Scientist: The target is an HTH araC/xylS-type domain-containing protein from Prevotellaceae: MQRNPQYRPDEVKSYRVRELFNRFMMLMERDFKLSRDVNYYASLMNISPKYLTNIVRQVTGHTPKVIIDQYVILQVKMQLRRTSQSIKELAWEYHFADASFFCRYFKKHTGQTPQEVRQ

The starting antibody Fv, with its heavy (HC) and light (LC) chains each numbered sequentially, is: VH: EVQLVESGGGLVQPGGSLRLSCAASGFTLSNYLMHWVRQAPGKGLEWVAYILARFGITSYADSVKGRFTISADTSKNTAYLQMNSLRAEDTAVYYCARGNLNFPFSPGDKSPVDNGYWGQGTLVTVSS VL: DIQMTQSPSSLSASVGDRVTITCRASQSIGSELAWYQQKPGKAPKLLIYSASSLASGVPSRFSGSRSGTDFTLTISSLQPEDFATYYCQQYIIFPTTFGQGTKVEIK

The predicted pose of the binder on its target:
Amino acid sequence: MQRNPQYRPDEVKSYRVRELFNRFMMLMERDFKLSRDVNYYASLMNISPKYLTNIVRQVTGHTPKVIIDQYVILQVKMQLRRTSQSIKELAWEYHFADASFFCRYFKKHTGQTPQEVRQ
Amino acid sequence: EVQLVESGGGLVQPGGSLRLSCAASGFTLSNYLMHWVRQAPGKGLEWVAYILARFGITSYADSVKGRFTISADTSKNTAYLQMNSLRAEDTAVYYCARGNLNFPFSPGDKSPVDNGYWGQGTLVTVSS
Amino acid sequence: DIQMTQSPSSLSASVGDRVTITCRASQSIGSELAWYQQKPGKAPKLLIYSASSLASGVPSRFSGSRSGTDFTLTISSLQPEDFATYYCQQYIIFPTTFGQGTKVEIK
């Protein structure tokens, strides 16, 4: 559907929100292993973190941080089940400071250790 | 053609559990917001939860948080609603519906319509 | 959360009548409003999206309009198949919310 010049200003805002949301999701899908920082994504989009938060809450009901964490956890769970990568290798791949930090992060978001999910 | 078929409804006692399924065809389920919406007998519509399975994103209405879990099996193109600690007020017809957000983004995919495709519904009765 | 208030809760009308149903949002939703028709034992069917856009296959006797936070569904000449319950829905933010419904009955 192309933009109609007869669109009202509020319809243009709605389309823009969806377009910016999709841009955030595409950037996150690309860079989720590199950065979990909302400021990183907002900077790439040339918008404020507050504005990005408003967009993501409007579309999903969640903050960008929640979205990023949910996606990281989904991907880590898939790798835990589908590969034999060590916990250290996963922590390195996802740019965590060390395996301890990675395990604490994973347990915070899932209630389980990476080893427990792999079993 | 887009189709959604719910199943798994039935009679259950308070405190019990039930798992609903929403089998999708004619589209890739994981690229859309997939919703559960319920309707108590003689009442209006209430949004329950959504999943965007490609990204593992879920959201729940306050009335069901902590008791219900939405999930998907992308290999079966099917969404699920696990309902635990059921209460009498959870009695309803449960519909699955496809939302208006899809990925990957295309300028031609600007459908603003939320819940435009619905299944037939499955009845859940929570009664002693 | 955004509350959607429909009026009237029910109405009686004859075939050929012009029917008007209103829906008020508790805060600004732009034009992100849909109208649904639901018949007993059936899932809701989308009629109108974006406040005024007709969904595919919906007869032109259905129309929608917006004035601020007030939205109107109009059936220009009621047909026998139009006796049903109608719901509005805002979809600008989560949780997405519905009006309580308007039942259109035969007079």

Colleague: All structures and binding effects here are a prediction model's estimates, not measurements.

Scientist: What comes of HC Leu101Tyr with LC Glu32Tyr and Ile93Thr?

Colleague: Predicted binding is improved, and this becomes the reference. In CDR-H3, Leu101 only grazes target Val59, whereas tyrosine packs against both Val59 and Phe21, plausibly because its ring covers more hydrophobic surface. In CDR-L1, position 32 trades a hydrogen bond to target Ser14 for one to Gln58. Position 93 in CDR-L3 has no lasting contact either way, and LC Ser53 gains a hydrogen bond to target Glu11. The swaps share the credit.

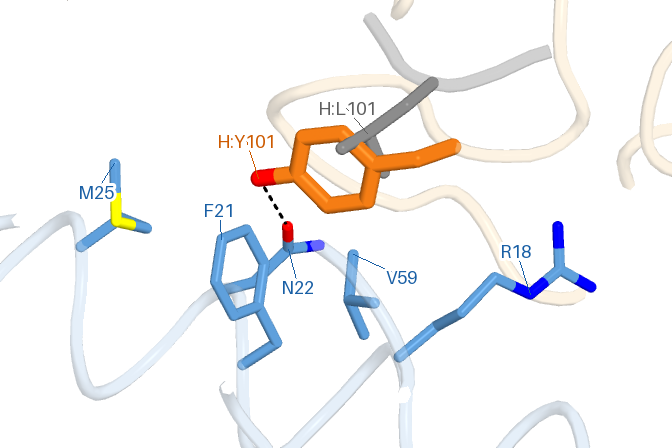
HC Leu101Tyr near target Phe21 and Val59, with the old side chain gray, the new one orange and target residues blue. The close-ups each come from a single predicted structure, whose polar contacts are dashed; the text counts only contacts that most of the models share.

Scientist: How about HC Ser59Gly and Asn100Ile with LC Tyr91Phe?

Colleague: That ranks worse, so the reference stays. HC Ser59 in CDR-H2 and Asn100 in CDR-H3 lose their faint contacts, while LC 91 in CDR-L3 has no steady partner before or after. The pose moves, taking HC Tyr101 off target Val59 and breaking the hydrogen bonds of LC Tyr32 and Ser53. These polar side chains may help position the loops.

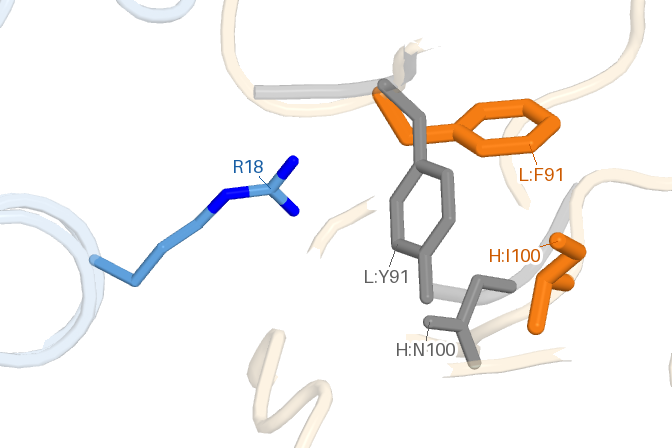
HC Asn100Ile and LC Tyr91Phe near target Arg18, with the old binder laid onto the new pose.

Scientist: And HC Asn102Ser with LC Tyr32Glu?

Colleague: Predicted binding is essentially unchanged, and neither swap is kept. HC 102 in CDR-H3 gives up only a light touch on target Asn22. LC Glu32 bonds to target Ser14 again in place of Gln58, so in this pose either hydrogen bond seems to serve.

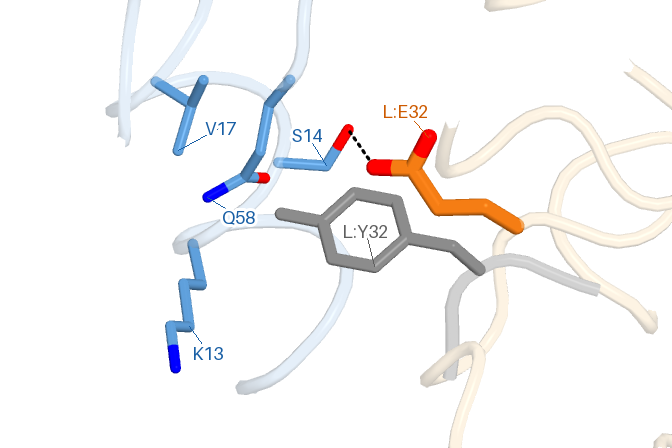
LC Tyr32Glu near target Ser14 and Gln58.

Scientist: What do HC Phe55Ser and Pro112Tyr do alongside LC Tyr49Arg?

Colleague: Predicted affinity falls sharply, and all are dropped. HC Phe55 in CDR-H2 packs against target Met25, Met28, Glu29 and Tyr71, a largely nonpolar patch that little serine scarcely reaches. Framework LC Tyr49 loses its packing and hydrogen bond with target Glu11, and arginine forms no salt bridge despite its charge. HC Phe103 and Phe105 also lose some packing. In CDR-H3, the new Tyr112 settles against target Tyr15 and Arg18, apparently too little compensation.

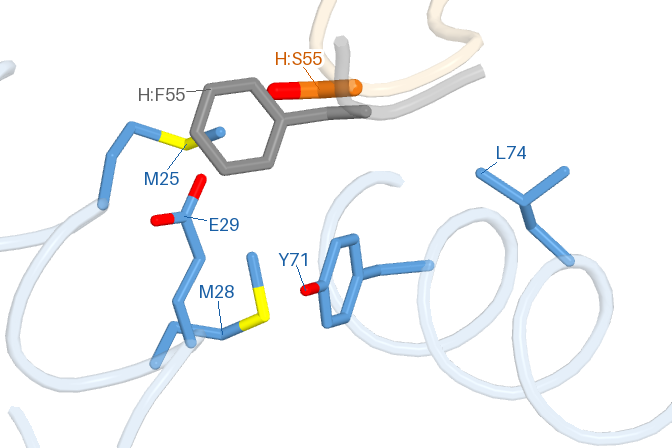
HC Phe55Ser near target Met25, Met28, Glu29 and Tyr71.

Scientist: What happens with HC Asn100Phe and LC Pro95Arg?

Colleague: This is a better predicted binder and takes over as the reference. HC Asn100 only brushes target Arg18, but Phe100 hydrogen-bonds to it through the backbone. LC Arg95 in CDR-L3 comes just within reach of target Val59 to Gly61. The pose shifts: LC Tyr32 now packs on Arg18, the LC Tyr91 backbone bonds to it, and HC Phe103 reaches target Glu29. Some CDR-H3 packing on target Tyr15, Asn22 and Val59 goes. I infer that the pair helps by reseating the loops around Arg18.

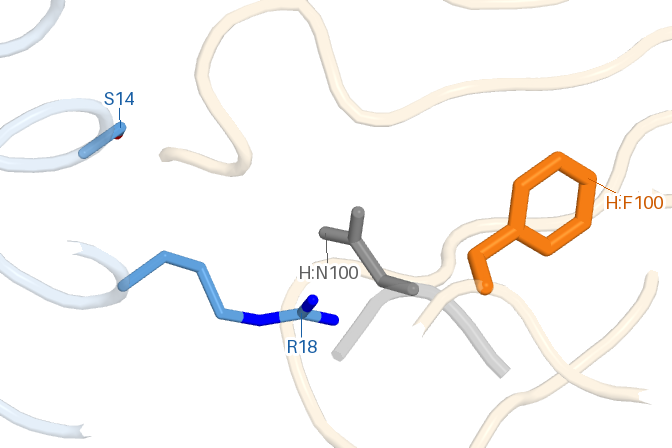
HC Asn100Phe near target Ser14 and Arg18.

Scientist: Suppose we take HC Tyr101Leu with LC Tyr32Glu and Thr93Ile?

Colleague: Predicted binding is weaker, so the reference holds. In the current pose, HC Tyr101 packs on target Phe21 and hydrogen-bonds to Asn22, and leucine does neither. LC Thr93 bonds to the backbone of target Gln58 and Val59, where isoleucine, lacking a hydroxyl, can only pack. LC Glu32 gains a salt bridge to target Arg18 but leaves Ser14, and HC Phe103 lifts off target Met25, Met26 and Glu29. The starting residues seem less suited to this pose.

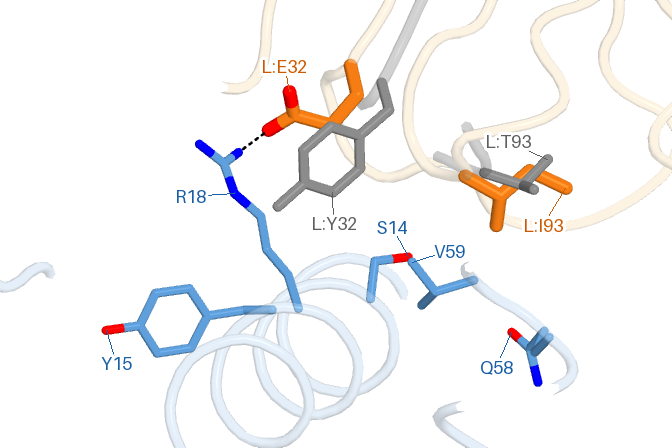
LC Thr93Ile and Tyr32Glu near target Ser14, Arg18, Gln58 and Val59.

Scientist: Where do HC Arg54Ile, LC Ile29Trp and LC Phe94Tyr leave us?

Colleague: With a poorer predicted binder, which is set aside. Isoleucine cannot replace the salt bridge from HC Arg54 in CDR-H2 to target Glu29. LC Trp29 in CDR-L1 adds a backbone hydrogen bond to target Ser14, and Tyr94 in CDR-L3 preserves phenylalanine's contacts with target Phe21, Val59 and Thr60. Elsewhere, HC Tyr101 leaves Phe21, HC Phe103 leaves target Met25 and LC Tyr91 releases target Arg18, so the lost charge is only one possible cause.

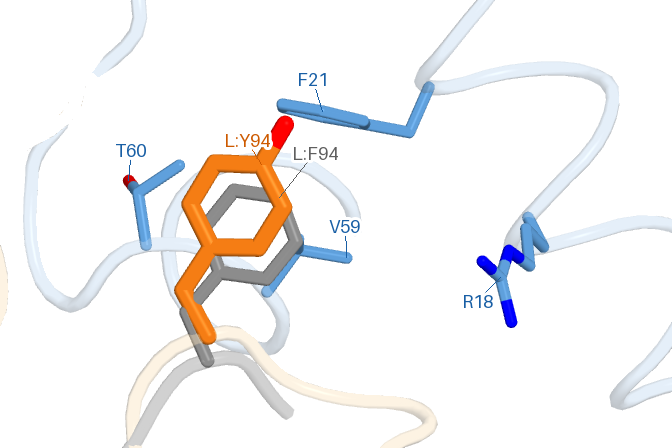
LC Phe94Tyr near target Phe21, Val59 and Thr60.

Scientist: What about HC Arg54Lys with LC Ser28Asp and Ile29Leu?

Colleague: It ranks about level with the reference, which stays. HC Lys54 keeps the positive charge but only skims target Glu29. In CDR-L1, Asp28 gains a hydrogen bond to target Ser14 while Leu29 remains peripheral, and HC Phe105 picks up target Met26. Either the salt bridge is dispensable or these gains offset it.

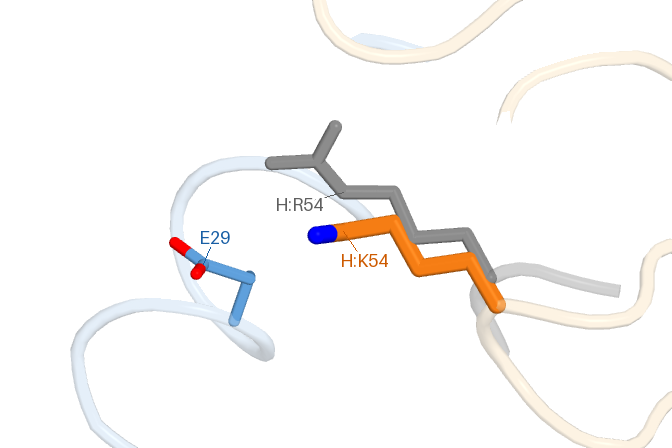
HC Arg54Lys near target Glu29.

Scientist: And HC Phe55Asn paired with LC Tyr91Trp?

Colleague: Predicted binding is reduced, and neither carries forward. HC Asn55 still lies against target Met25 and Tyr71 and hydrogen-bonds to Glu29, but it loses Met28. LC Trp91 retains the backbone bond to target Arg18. As with serine, a small polar group at HC 55 probably covers the patch less well than a ring, though tryptophan's bulk could contribute.

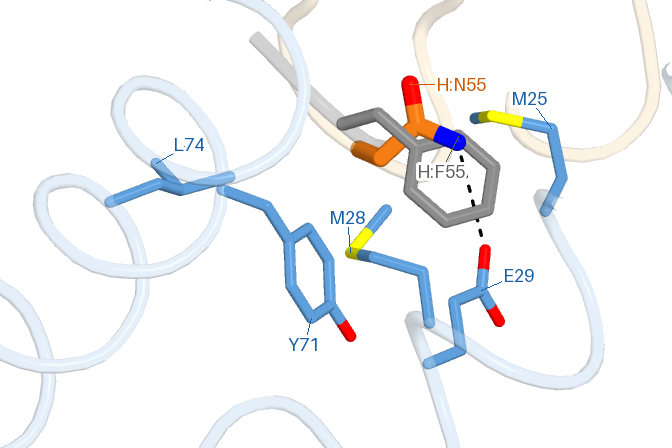
HC Phe55Asn near target Met25, Met28, Glu29 and Tyr71.

Scientist: How do HC Tyr50His and Ile57Thr fare with LC Ile92Tyr?

Colleague: Predicted affinity hardly moves, so we keep the reference. In CDR-H2, His50 loses tyrosine's packing and hydrogen bond at target Thr60, and Thr57 loses isoleucine's packing on target Ile67. In CDR-L3, the larger Tyr92 extends the packing from target Ser14 to Arg18 and Gln58, and hydrogen-bonds to Gln58. HC Ser59 also bonds to target His62. Gains and losses may cancel.

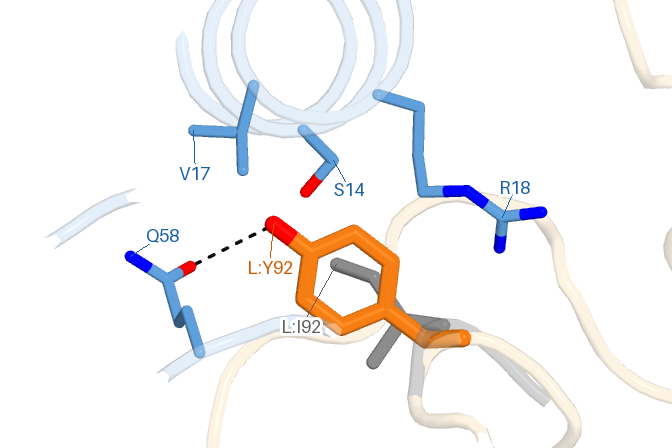
LC Ile92Tyr near target Ser14, Arg18 and Gln58.

Scientist: What follows from HC Phe100Asn and Tyr101Leu with LC Tyr32Asp?

Colleague: The design ranks worse and is not kept. HC 100 loses its backbone bond to target Arg18, and HC 101 loses target Phe21 and Asn22. LC Asp32 replaces ring packing with a salt bridge to Arg18. Again, an acid facing that arginine fails to rescue a design lacking HC Tyr101, which suggests the aromatic cluster matters more.

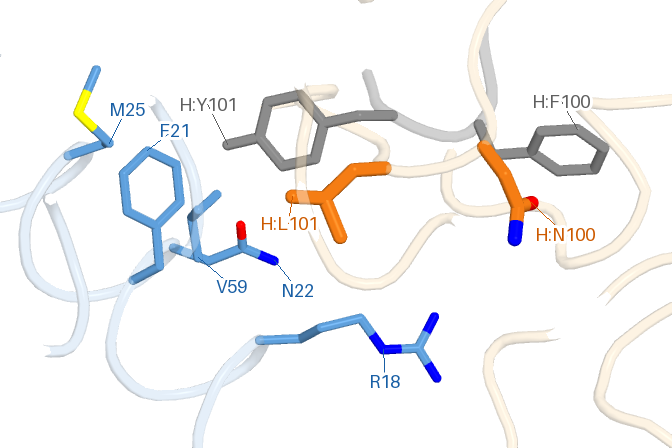
HC Tyr101Leu and Phe100Asn near target Arg18, Phe21 and Asn22.

Scientist: How about HC Gly56Asn and Phe105Asn with LC Tyr91Asp?

Colleague: Predicted binding is much the same, leaving the reference in place. HC 56 in CDR-H2 stays at the fringe, near target Gln70 and Leu74. In CDR-H3, position 105 gives up packing on target Asn22, but neighboring Pro104 steps in. LC Asp91 still bonds to target Arg18, as a backbone contact needs no particular side chain.

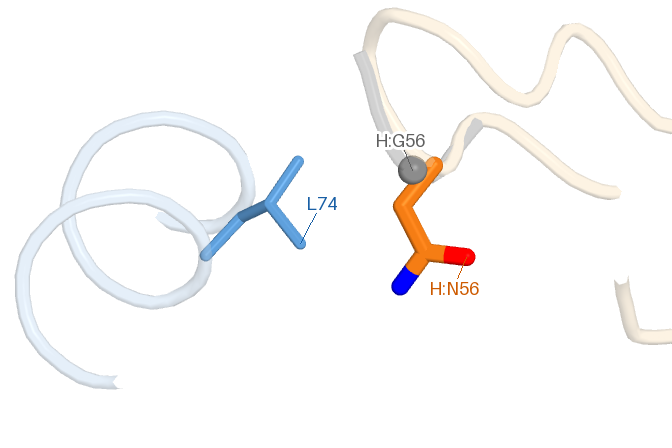
HC Gly56Asn near target Leu74.

Scientist: And HC Arg54Asn with LC Ser28Lys and Phe94Ile?

Colleague: Predicted binding is far weaker, and the swaps are discarded. HC Asn54 loses the salt bridge to target Glu29, and HC Phe55 and Phe103 also come away from that residue. LC Ile94 holds target Phe21 and Val59 but no longer covers Thr60. LC Lys28 gains a salt bridge to target Asp10, and a few other contacts form without rescuing the design. Loosening around Glu29 and the missing ring are both plausible causes.

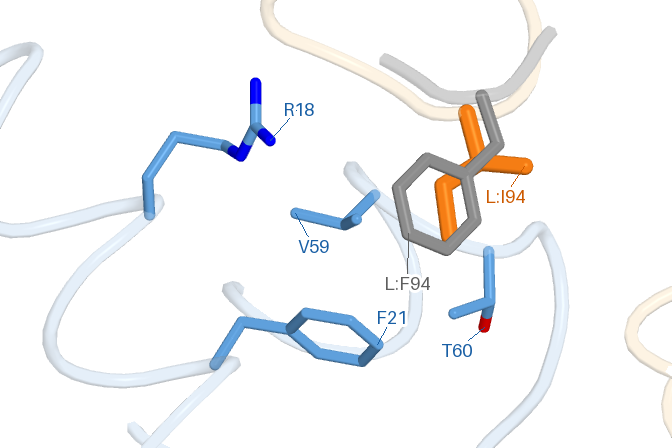
LC Phe94Ile near target Phe21, Val59 and Thr60.

Scientist: What do LC Gly30Ser and Ile92Val do?

Colleague: They leave predicted affinity about where it is, and the reference stands. In CDR-L1, Ser30 loses glycine's backbone bond to target Ser14. The shorter Val92 stops packing on Ser14 but keeps its backbone bond to target Arg18. LC Ser28 and Arg66 gain polar contacts with target Asp10 and Glu11 respectively, perhaps compensating.

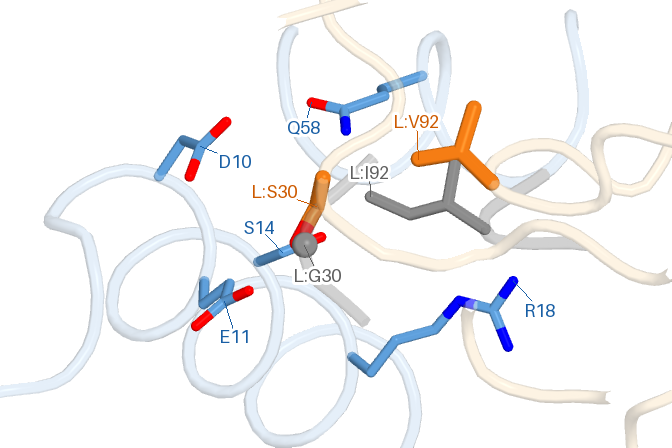
LC Ile92Val and Gly30Ser near target Ser14, Arg18 and Gln58.

Scientist: Which design is best overall?

Colleague: The one from the fifth step, carrying HC Asn100Phe and Leu101Tyr with LC Glu32Tyr, Ile93Thr and Pro95Arg. It ranks far better than the start, with a confidently predicted interface: VH: EVQLVESGGGLVQPGGSLRLSCAASGFTLSNYLMHWVRQAPGKGLEWVAYILARFGITSYADSVKGRFTISADTSKNTAYLQMNSLRAEDTAVYYCARGFYNFPFSPGDKSPVDNGYWGQGTLVTVSS VL: DIQMTQSPSSLSASVGDRVTITCRASQSIGSYLAWYQQKPGKAPKLLIYSASSLASGVPSRFSGSRSGTDFTLTISSLQPEDFATYYCQQYITFRTTFGQGTKVEIK

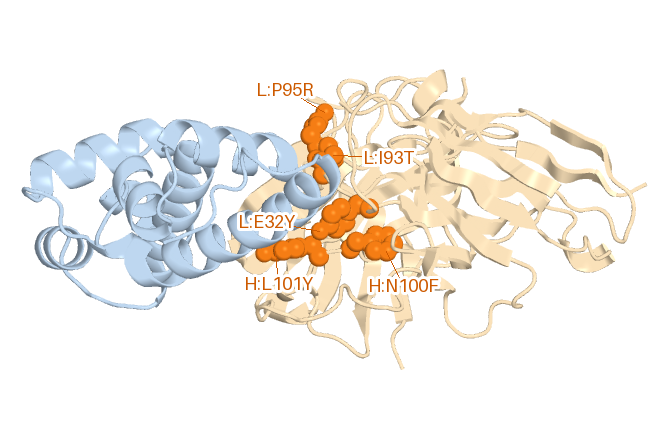
The final complex, with the target pale blue, the binder pale orange and side chains that differ from the start as orange spheres.

Scientist: So what does this target want from a binder?

Colleague: The predictions favor aromatic cover of its nonpolar patches: HC Phe55 and Phe103 around target Met25, and HC Tyr101 and LC Phe94 around target Phe21. They favor surrounding target Arg18 with the LC Tyr32 ring and backbone bonds from HC Phe100, LC Tyr91 and LC Ile92. A hydroxyl at LC 93 suits the target backbone at Gln58 and Val59, and HC 54 does best with a positive charge near target Glu29.

They disfavor small polar residues at HC 55, leucine at HC 101, and trading ring packing for salt bridges, while HC 56, HC 105 and LC 92 look tolerant. Since every step combines swaps, each preference for a single position remains an inference.